# Mutating a nanobody against an HxlR family regulator

The target is an HxlR family transcriptional regulator from Euryarchaeota: MKNHCKDACLCPITGIIDVVAKKWSVCIVSLLGSYECMRFNEIKRELTGISPKSLSDRLRELHREGLIHKKVYAEVPLRVEYSLTEDGRCLFEALKPLMEWVTERRSTT

The starting nanobody, numbered sequentially along its chain: QVQLQESGGGLVQAGGSLRLSCAASGNIDGFGDVGWYRQAPGKEREFVAAILDNGGTIYADSVKGRFTISRDNAKNTVYLQMNSLKPEDTAVYYCASDADDYWGQGTQVTVSS

Structure prediction before any mutation:
Amino acid sequence: MKNHCKDACLCPITGIIDVVAKKWSVCIVSLLGSYECMRFNEIKRELTGISPKSLSDRLRELHREGLIHKKVYAEVPLRVEYSLTEDGRCLFEALKPLMEWVTERRSTT
Amino acid sequence: QVQLQESGGGLVQAGGSLRLSCAASGNIDGFGDVGWYRQAPGKEREFVAAILDNGGTIYADSVKGRFTISRDNAKNTVYLQMNSLKPEDTAVYYCASDADDYWGQGTQVTVSS
């Protein structure tokens, strides 16, 4: 921890970084950070090109990691809503500089 | 989108049991959340039970203690075990995943008194 790259290792920690680094995961967290809650089809509509299977897999992974809430209502058909947990909100805030960098990079190319 | 097919219905006497199956067509990695619903003649479709992708279960009050929903991920199949059947359970039973654009033909359950 003193003054060398090894002591201040910035390599991704396994586990949660494996989930966050997957395609679409950052987009999902960003969407849920911008809205209070969303249903599956609302998220899918905002993420043009995502398959239902990919969206389902990413949401399950994010839920397993404690980054999103999943609320289920026994209706016809079953209604399922997603929102960020407190930990998910912290991740959303941590992602903002990255999203700003991405946006600025597109503007200068 | 997952295409699900219901099977296992039939005629049974009151007090009897049936097991319904909800099988995914093709090979898919796991299910999402799967619900069972039923519709008696002249009535609206109603919720019966659901199994979530984490294994959690939800039951309508009218079936609690009599019906059990379960999942076999190796077979991509969800089961509804129906015990202590009553004439009021007579209906066409449908399953659907959380991608809710499609209802199958359902499977008929008839409980005779």

Every structure and effect described here is a computed prediction, with no experiment to confirm it.

## Asp29Asn, Ala50Pro and Asp100Arg

Once Asp29Asn, Ala50Pro and Asp100Arg are in the sequence, predicted affinity is lower. In CDR1, Asp29 forms a salt bridge with the target's Lys53, whereas neutral Asn29 holds no lasting contact. Pro50 in CDR2 rests against target Leu78 as alanine did, but the nanobody's framework Phe47 loses touch with that leucine. Arg100 in CDR3 finds no partner. Either lost contact could matter, and the mutations cannot be judged separately.

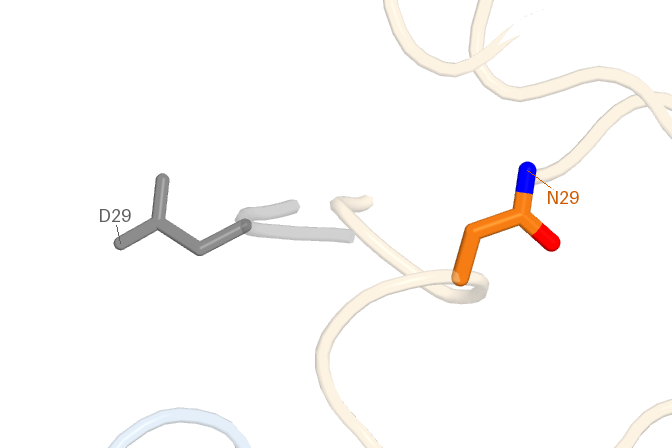
Asp29Asn with the old binder laid onto the new pose, the old side chain gray and the new one orange; target residues, blue in close-ups, are too distant to be drawn. The close-ups each come from a single predicted structure, whose polar contacts are dashed; the discussion ignores those that don't recur across predictions.

## Asp33Ile, Asp53Tyr and Asp100Leu

The short version for Asp33Ile, Asp53Tyr and Asp100Leu is that binding is expected to be worse. In the starting design, Asp33 in CDR1 and Asp53 in CDR2 both form salt bridges with Lys70, on a strand of the target. The mutant removes both charges, a plausible cause of the decline, although its pose is too uncertain to show new contacts.

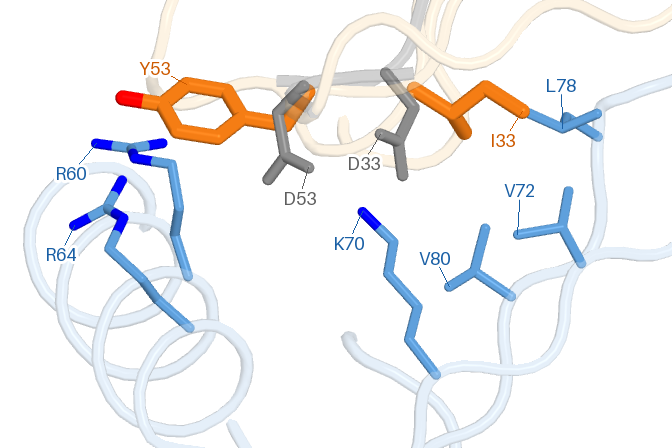
Asp53Tyr and Asp33Ile laid onto the earlier pose, with target Arg60, Lys70, Val72 and Leu78.

## Asp33Ser

Asp33Ser gives a worse binder in the prediction. The salt bridge to target Lys70 disappears, and the short, neutral serine only grazes target Leu78 and Val80. Because this mutation comes alone, it suggests that a small polar group cannot stand in for the carboxylate.

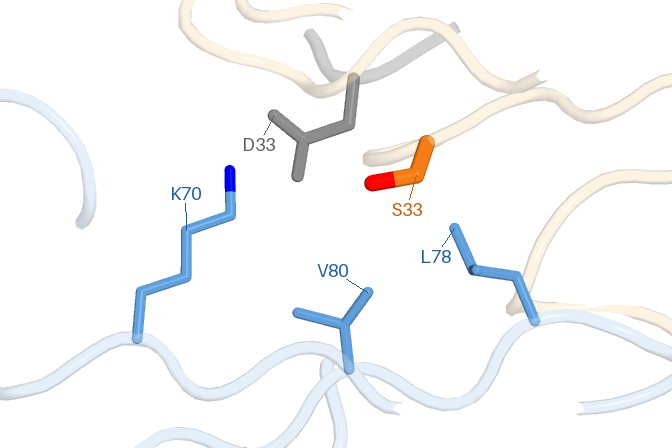
Asp33Ser with target Lys70, Leu78 and Val80.

## Phe31Tyr

The modelled interaction made by the Phe31Tyr mutant keeps about the strength of the best design so far. Neither ring makes a consistent target contact from this CDR1 position, so the added hydroxyl appears to have nothing to engage. Phenylalanine stays.

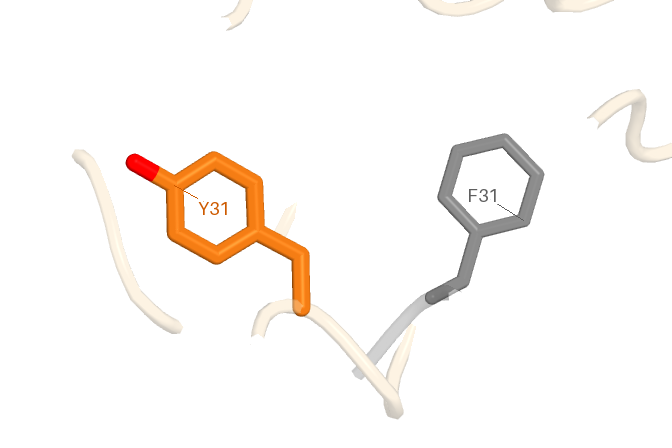
Phe31Tyr with the old binder laid onto the new pose and no target residue near enough to draw.

## Asp53Ser

Asp53Ser is predicted to be affinity-reducing. The nanobody's aspartate lies against target Arg60 and pairs with target Lys70. Serine offers that lysine a hydrogen bond, but gives up both the charge pairing and the arginine contact. Between two basic side chains, a neutral hydroxyl seems a poor substitute for an acid.

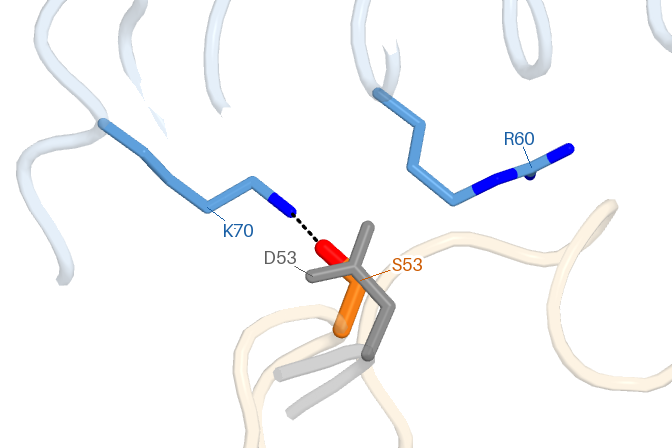
Asp53Ser with target Arg60 and Lys70.

## Asp29Tyr, Leu52Trp and Asp53Ala

With the best design so far as the baseline, Asp29Tyr, Leu52Trp and Asp53Ala sharply lower predicted affinity. No reliable arrangement of the complex emerges. The mutant removes the acids that paired with target Lys53 and Lys70, and puts a bulky indole where CDR2's Leu52 sat against target Val72. Lost charges and crowding could both contribute.

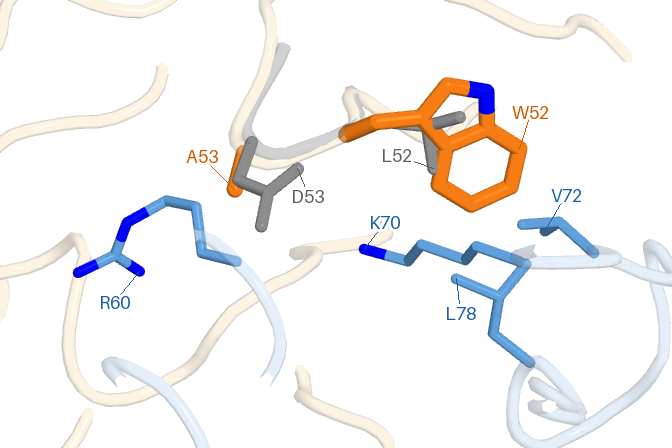
Leu52Trp and Asp53Ala laid onto the earlier pose, with target Arg60, Lys70, Val72 and Leu78.

## Asp98Thr

Once Asp98Thr is in the sequence, affinity is expected to be higher. Asp98 in CDR3 only skims target Tyr82, while threonine settles against Leu78 in a target loop. The likely explanation is that a carboxylate without a partner is costly beside nonpolar residues, whereas threonine brings a methyl group that can pack there. This mutant becomes the best design so far, and Thr98 is carried forward.

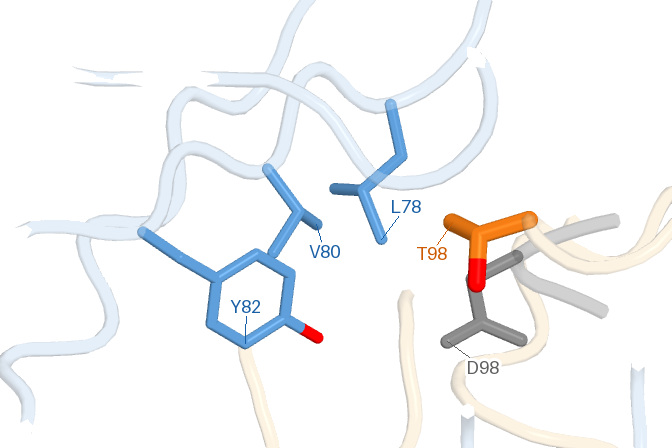
Asp98Thr with target Leu78, Val80 and Tyr82.

## Asp29His, Asp33Arg and Ile58Val

In short, Asp29His, Asp33Arg and Ile58Val are likely to give much worse binding. The model cannot place this mutant with confidence. It changes the residue touching target Lys53, reverses the charge facing target Lys70, and shortens the CDR2 side chain resting on target Val72. The charge reversal is the strongest chemical suspect, though this mutant alone cannot establish that.

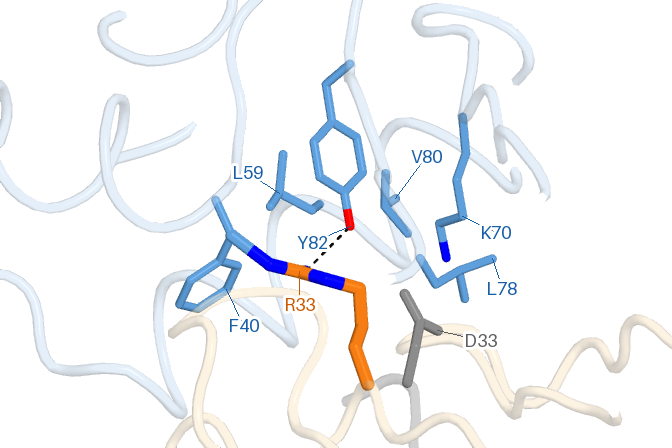
Asp33Arg with target Phe40, Lys70, Leu78, Val80 and Tyr82.

## Asp29Glu

Asp29Glu brings essentially no change in predicted binding. In the Thr98 design, Asp29 touches target Lys53 but no longer forms a salt bridge with it. The longer glutamate exchanges this contact for a backbone hydrogen bond with Ser56 on a target helix. The exchange appears even, and aspartate is retained.

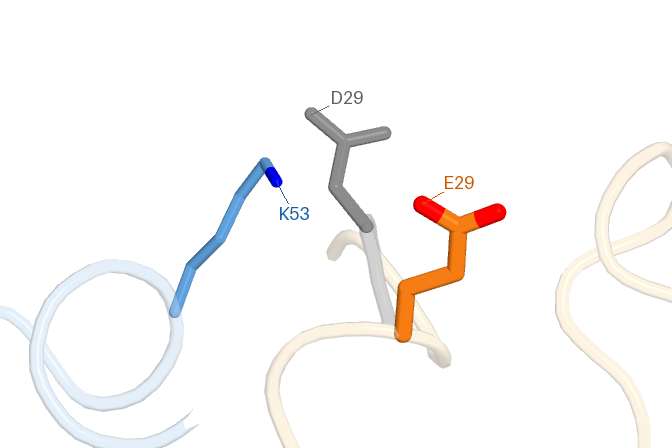
Asp29Glu with target Lys53.

## Asp33Arg

The computed interaction made by the Asp33Arg mutant is far weaker than that of the best design so far. There is no dependable pose to inspect, but replacing the salt bridge partner of target Lys70 with a large cation plausibly brings repulsion and crowding. This mutation alone is enough to produce a loss like that of the earlier triple mutant, leaving the effects of Asp29His and Ile58Val unknown.

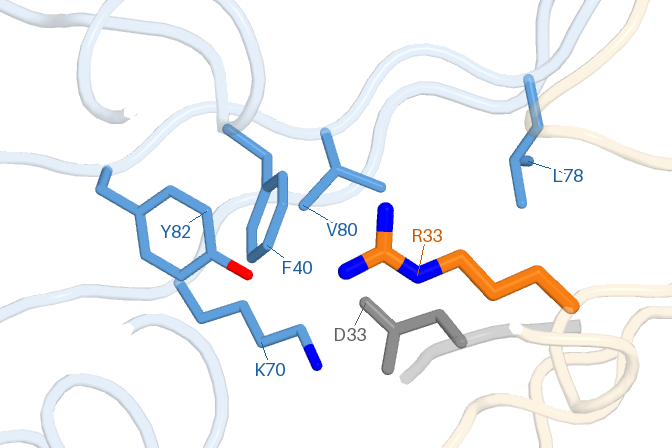
Asp33Arg with target Phe40, Lys70, Leu78, Val80 and Tyr82.

## Asp29Asn

Asp29Asn is predicted to be roughly affinity-neutral and is not adopted. Asparagine lies against target Lys53 as aspartate does, so the charge seems dispensable here. This points toward Ala50Pro or Asp100Arg as the source of the first mutant's decline, with the caution that the first mutant lacked Thr98 and had a salt bridge to lose.

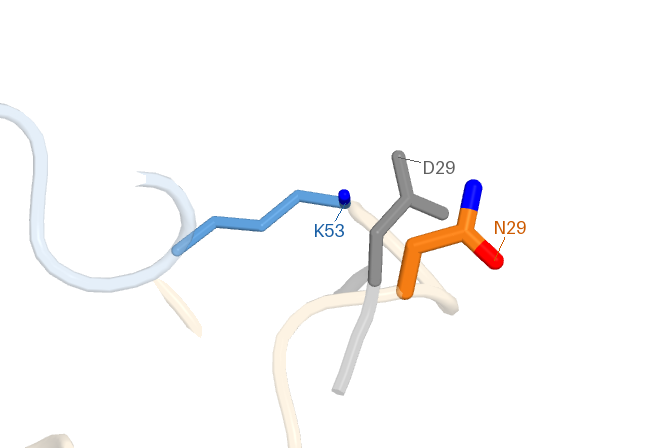
Asp29Asn with target Lys53.

## Asp29Gly

Against the best design so far, Asp29Gly keeps modelled affinity near baseline and is not carried forward. Without a side chain, the residue scarcely reaches target Lys53. Since glutamate, asparagine and glycine are all tolerated, this contact probably contributes little. An acid next to a lysine is not necessarily an anchor.

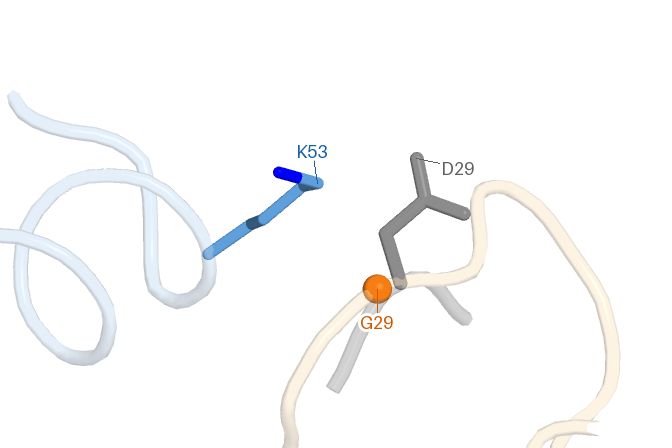
Asp29Gly with target Lys53.

## Asp101Leu

With Asp101Leu in the sequence, predicted affinity is about unchanged. Asp101 in CDR3 makes only glancing contact with target Asn41, and leucine instead packs against Pro77 in the target loop. The pairing is chemically reasonable, but the contacts do not explain why it brings no gain. Aspartate remains.

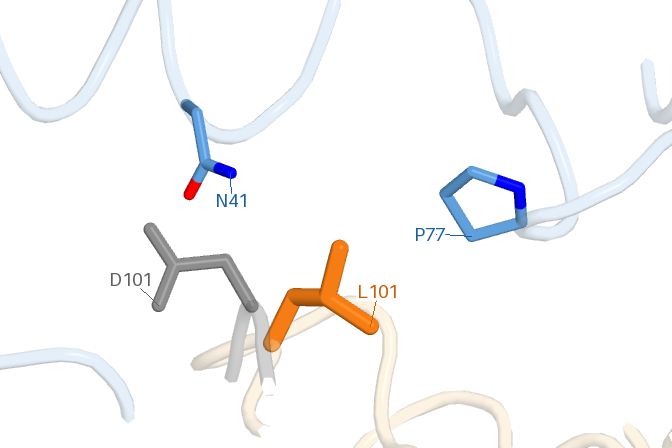
Asp101Leu with target Asn41 and Pro77.

## Asp29Glu, Asp53Tyr and Asp101Thr

The short version for Asp29Glu, Asp53Tyr and Asp101Thr is much worse predicted binding. In the best design so far, Asp53 forms salt bridges with both Arg60 and Lys70 of the target. Tyr53 makes neither and lies against target Phe40 and Pro52 instead. Glu29 has no stable contact, and Thr101 meets target Pro77. The lost bridges are the likeliest cause, because Asp29Glu alone is neutral and Asp53Ser is harmful, but the tyrosine is not tested by itself.

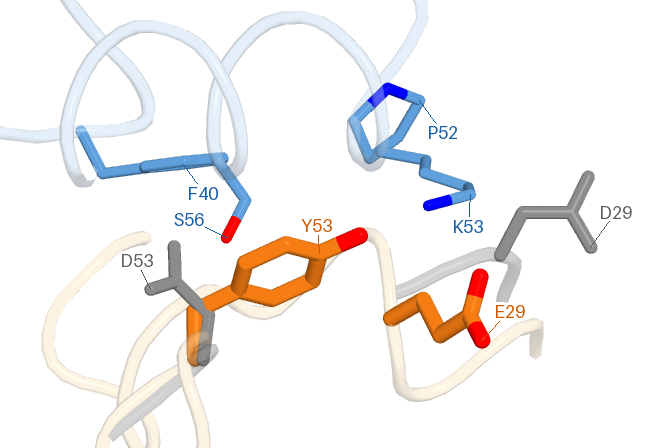
Asp53Tyr and Asp29Glu with the old binder laid onto the new pose, beside target Phe40, Pro52, Lys53 and Ser56.

## Asp29Ser, Asp33Tyr and Thr98Ser

Asp29Ser, Asp33Tyr and Thr98Ser make a much worse binder in the model, which finds no convincing pose. Tyrosine cannot form Asp33's salt bridge with target Lys70, and Ser98 lacks the methyl group of the threonine that packed against target Leu78. Both changes may count, while the earlier tolerance at nanobody position 29 makes its serine a less likely cause.

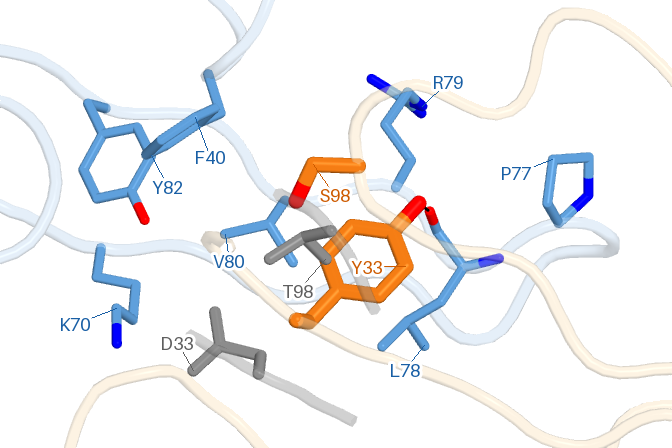
Asp33Tyr and Thr98Ser with target Phe40, Lys70, Leu78, Val80 and Tyr82.

## Ala50Ser, Leu52Pro and Asp101Ser

The predicted interaction made by the Ala50Ser, Leu52Pro and Asp101Ser mutant loses much of its strength against the best design so far. Its placement is uncertain, so any explanation is tentative. Ser50 puts a hydroxyl where alanine met target Leu78. Proline replaces the leucine resting on target Val72 and may distort CDR2 just before its Asp53. Ser101 gives up only a marginal contact with target Asn41.

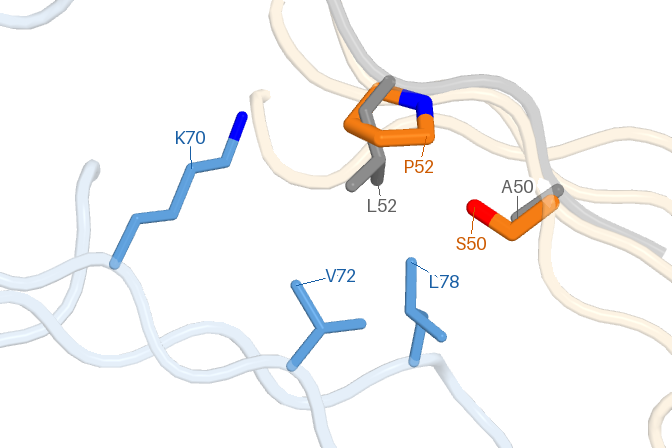
Leu52Pro and Ala50Ser with target Lys70, Val72 and Leu78.

## Gly30Leu, Asn54Pro and Asp100Ser

Gly30Leu, Asn54Pro and Asp100Ser are together predicted to be affinity-enhancing. Asn54 in CDR2 just brushes target His63, whereas Pro54 packs against target Arg60, His63 and Lys70 and has a backbone hydrogen bond with that lysine. Leu30 and Ser100 make no sustained target contacts, but the nanobody's unchanged Phe31 now rests on target Pro52, Lys53 and Ser56.

Proline may hold CDR2 in a fitting shape, and replacing flexible Gly30 may reposition the neighboring ring in CDR1. No mutation can take sole credit. All three are carried forward into the new best design so far.

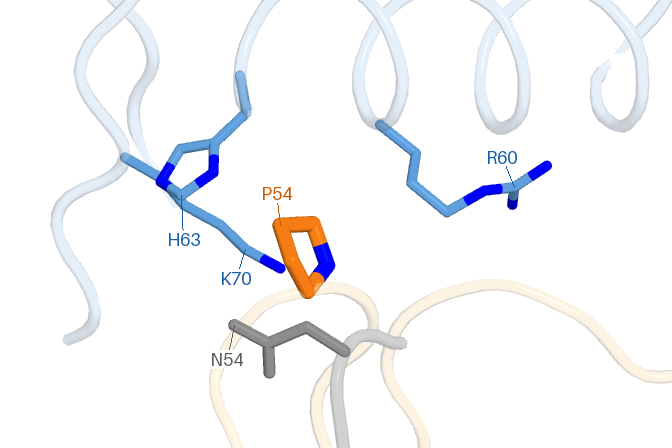
Asn54Pro with target Arg60, His63 and Lys70.

## Asp101Arg

With the best design so far as the baseline, Asp101Arg leaves expected affinity about the same and is not adopted. Arginine, like aspartate, hardly meets target Asn41. Tolerance of a charge reversal here, in contrast to nanobody position 33, suggests a site at the fringe of the interface.

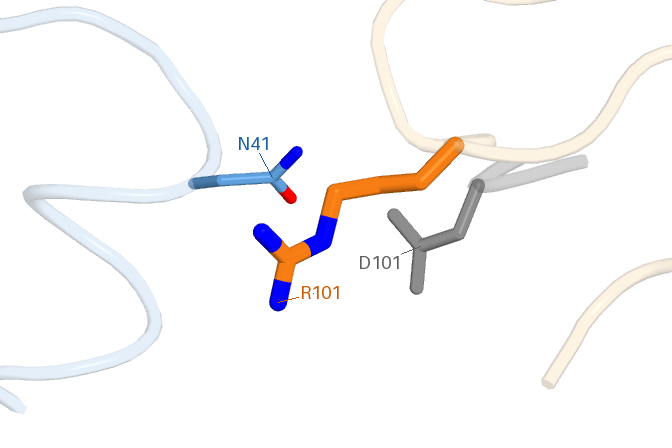
Asp101Arg with target Asn41.

## The final design

The best design overall carries Gly30Leu, Asn54Pro, Asp98Thr and Asp100Ser: QVQLQESGGGLVQAGGSLRLSCAASGNIDLFGDVGWYRQAPGKEREFVAAILDPGGTIYADSVKGRFTISRDNAKNTVYLQMNSLKPEDTAVYYCASTASDYWGQGTQVTVSS

It is predicted to bind far better than the starting nanobody, and its modelled interface is moderately confident.

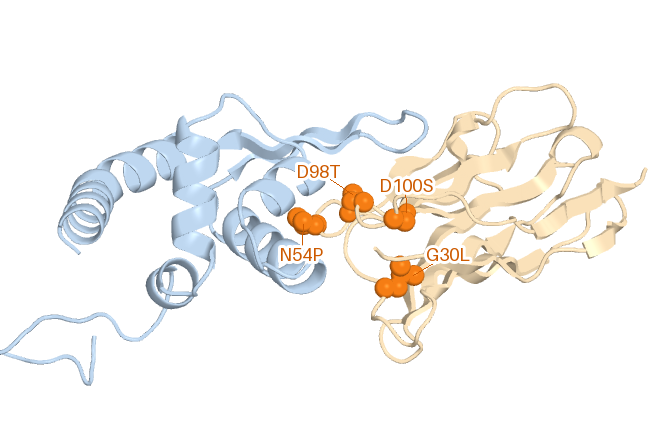
The final complex, with the target pale blue, the binder pale orange and side chains that differ from the start as orange spheres.

## What the target wants from a binder

The predictions favor acidic side chains facing the target's Lys70 and Arg60. In the final nanobody, Asp33 forms a salt bridge with Lys70, while Asp53 forms one with Arg60 and has a backbone hydrogen bond with Lys70. Every mutant that replaces either aspartate fares worse, including the single changes to serine. Beside them, Pro54 fits against target Arg60, His63 and Lys70, and Phe31 covers target Pro52, Lys53 and Ser56, an arrangement favored as part of a combined change.

The target's nonpolar stretch from Val72 to Val80 is matched mainly by hydrophobic and aromatic partners. The nanobody's Leu52 and Ile58 meet Val72, its Phe47 meets Ala74 and Leu78, and its Ala50 also meets Leu78. Framework Tyr37 and Trp103 cover target Val76 and Pro77, with Arg45 also against Val76 and Tyr37 hydrogen-bonded to the backbone of Leu78. These contacts are retained from the start rather than individually tested. At nanobody position 98, the predictions prefer small, neutral threonine to aspartate, and it finishes against target Val80.

Nanobody positions 29 and 101 tolerate each single change tried, with no predicted gain. The changes to avoid are removing the charge at positions 33 or 53 and, especially, reversing it at 33. Tryptophan or proline at 52, and proline or serine at 50, also warrant caution, although they appear only in combinations predicted to weaken binding.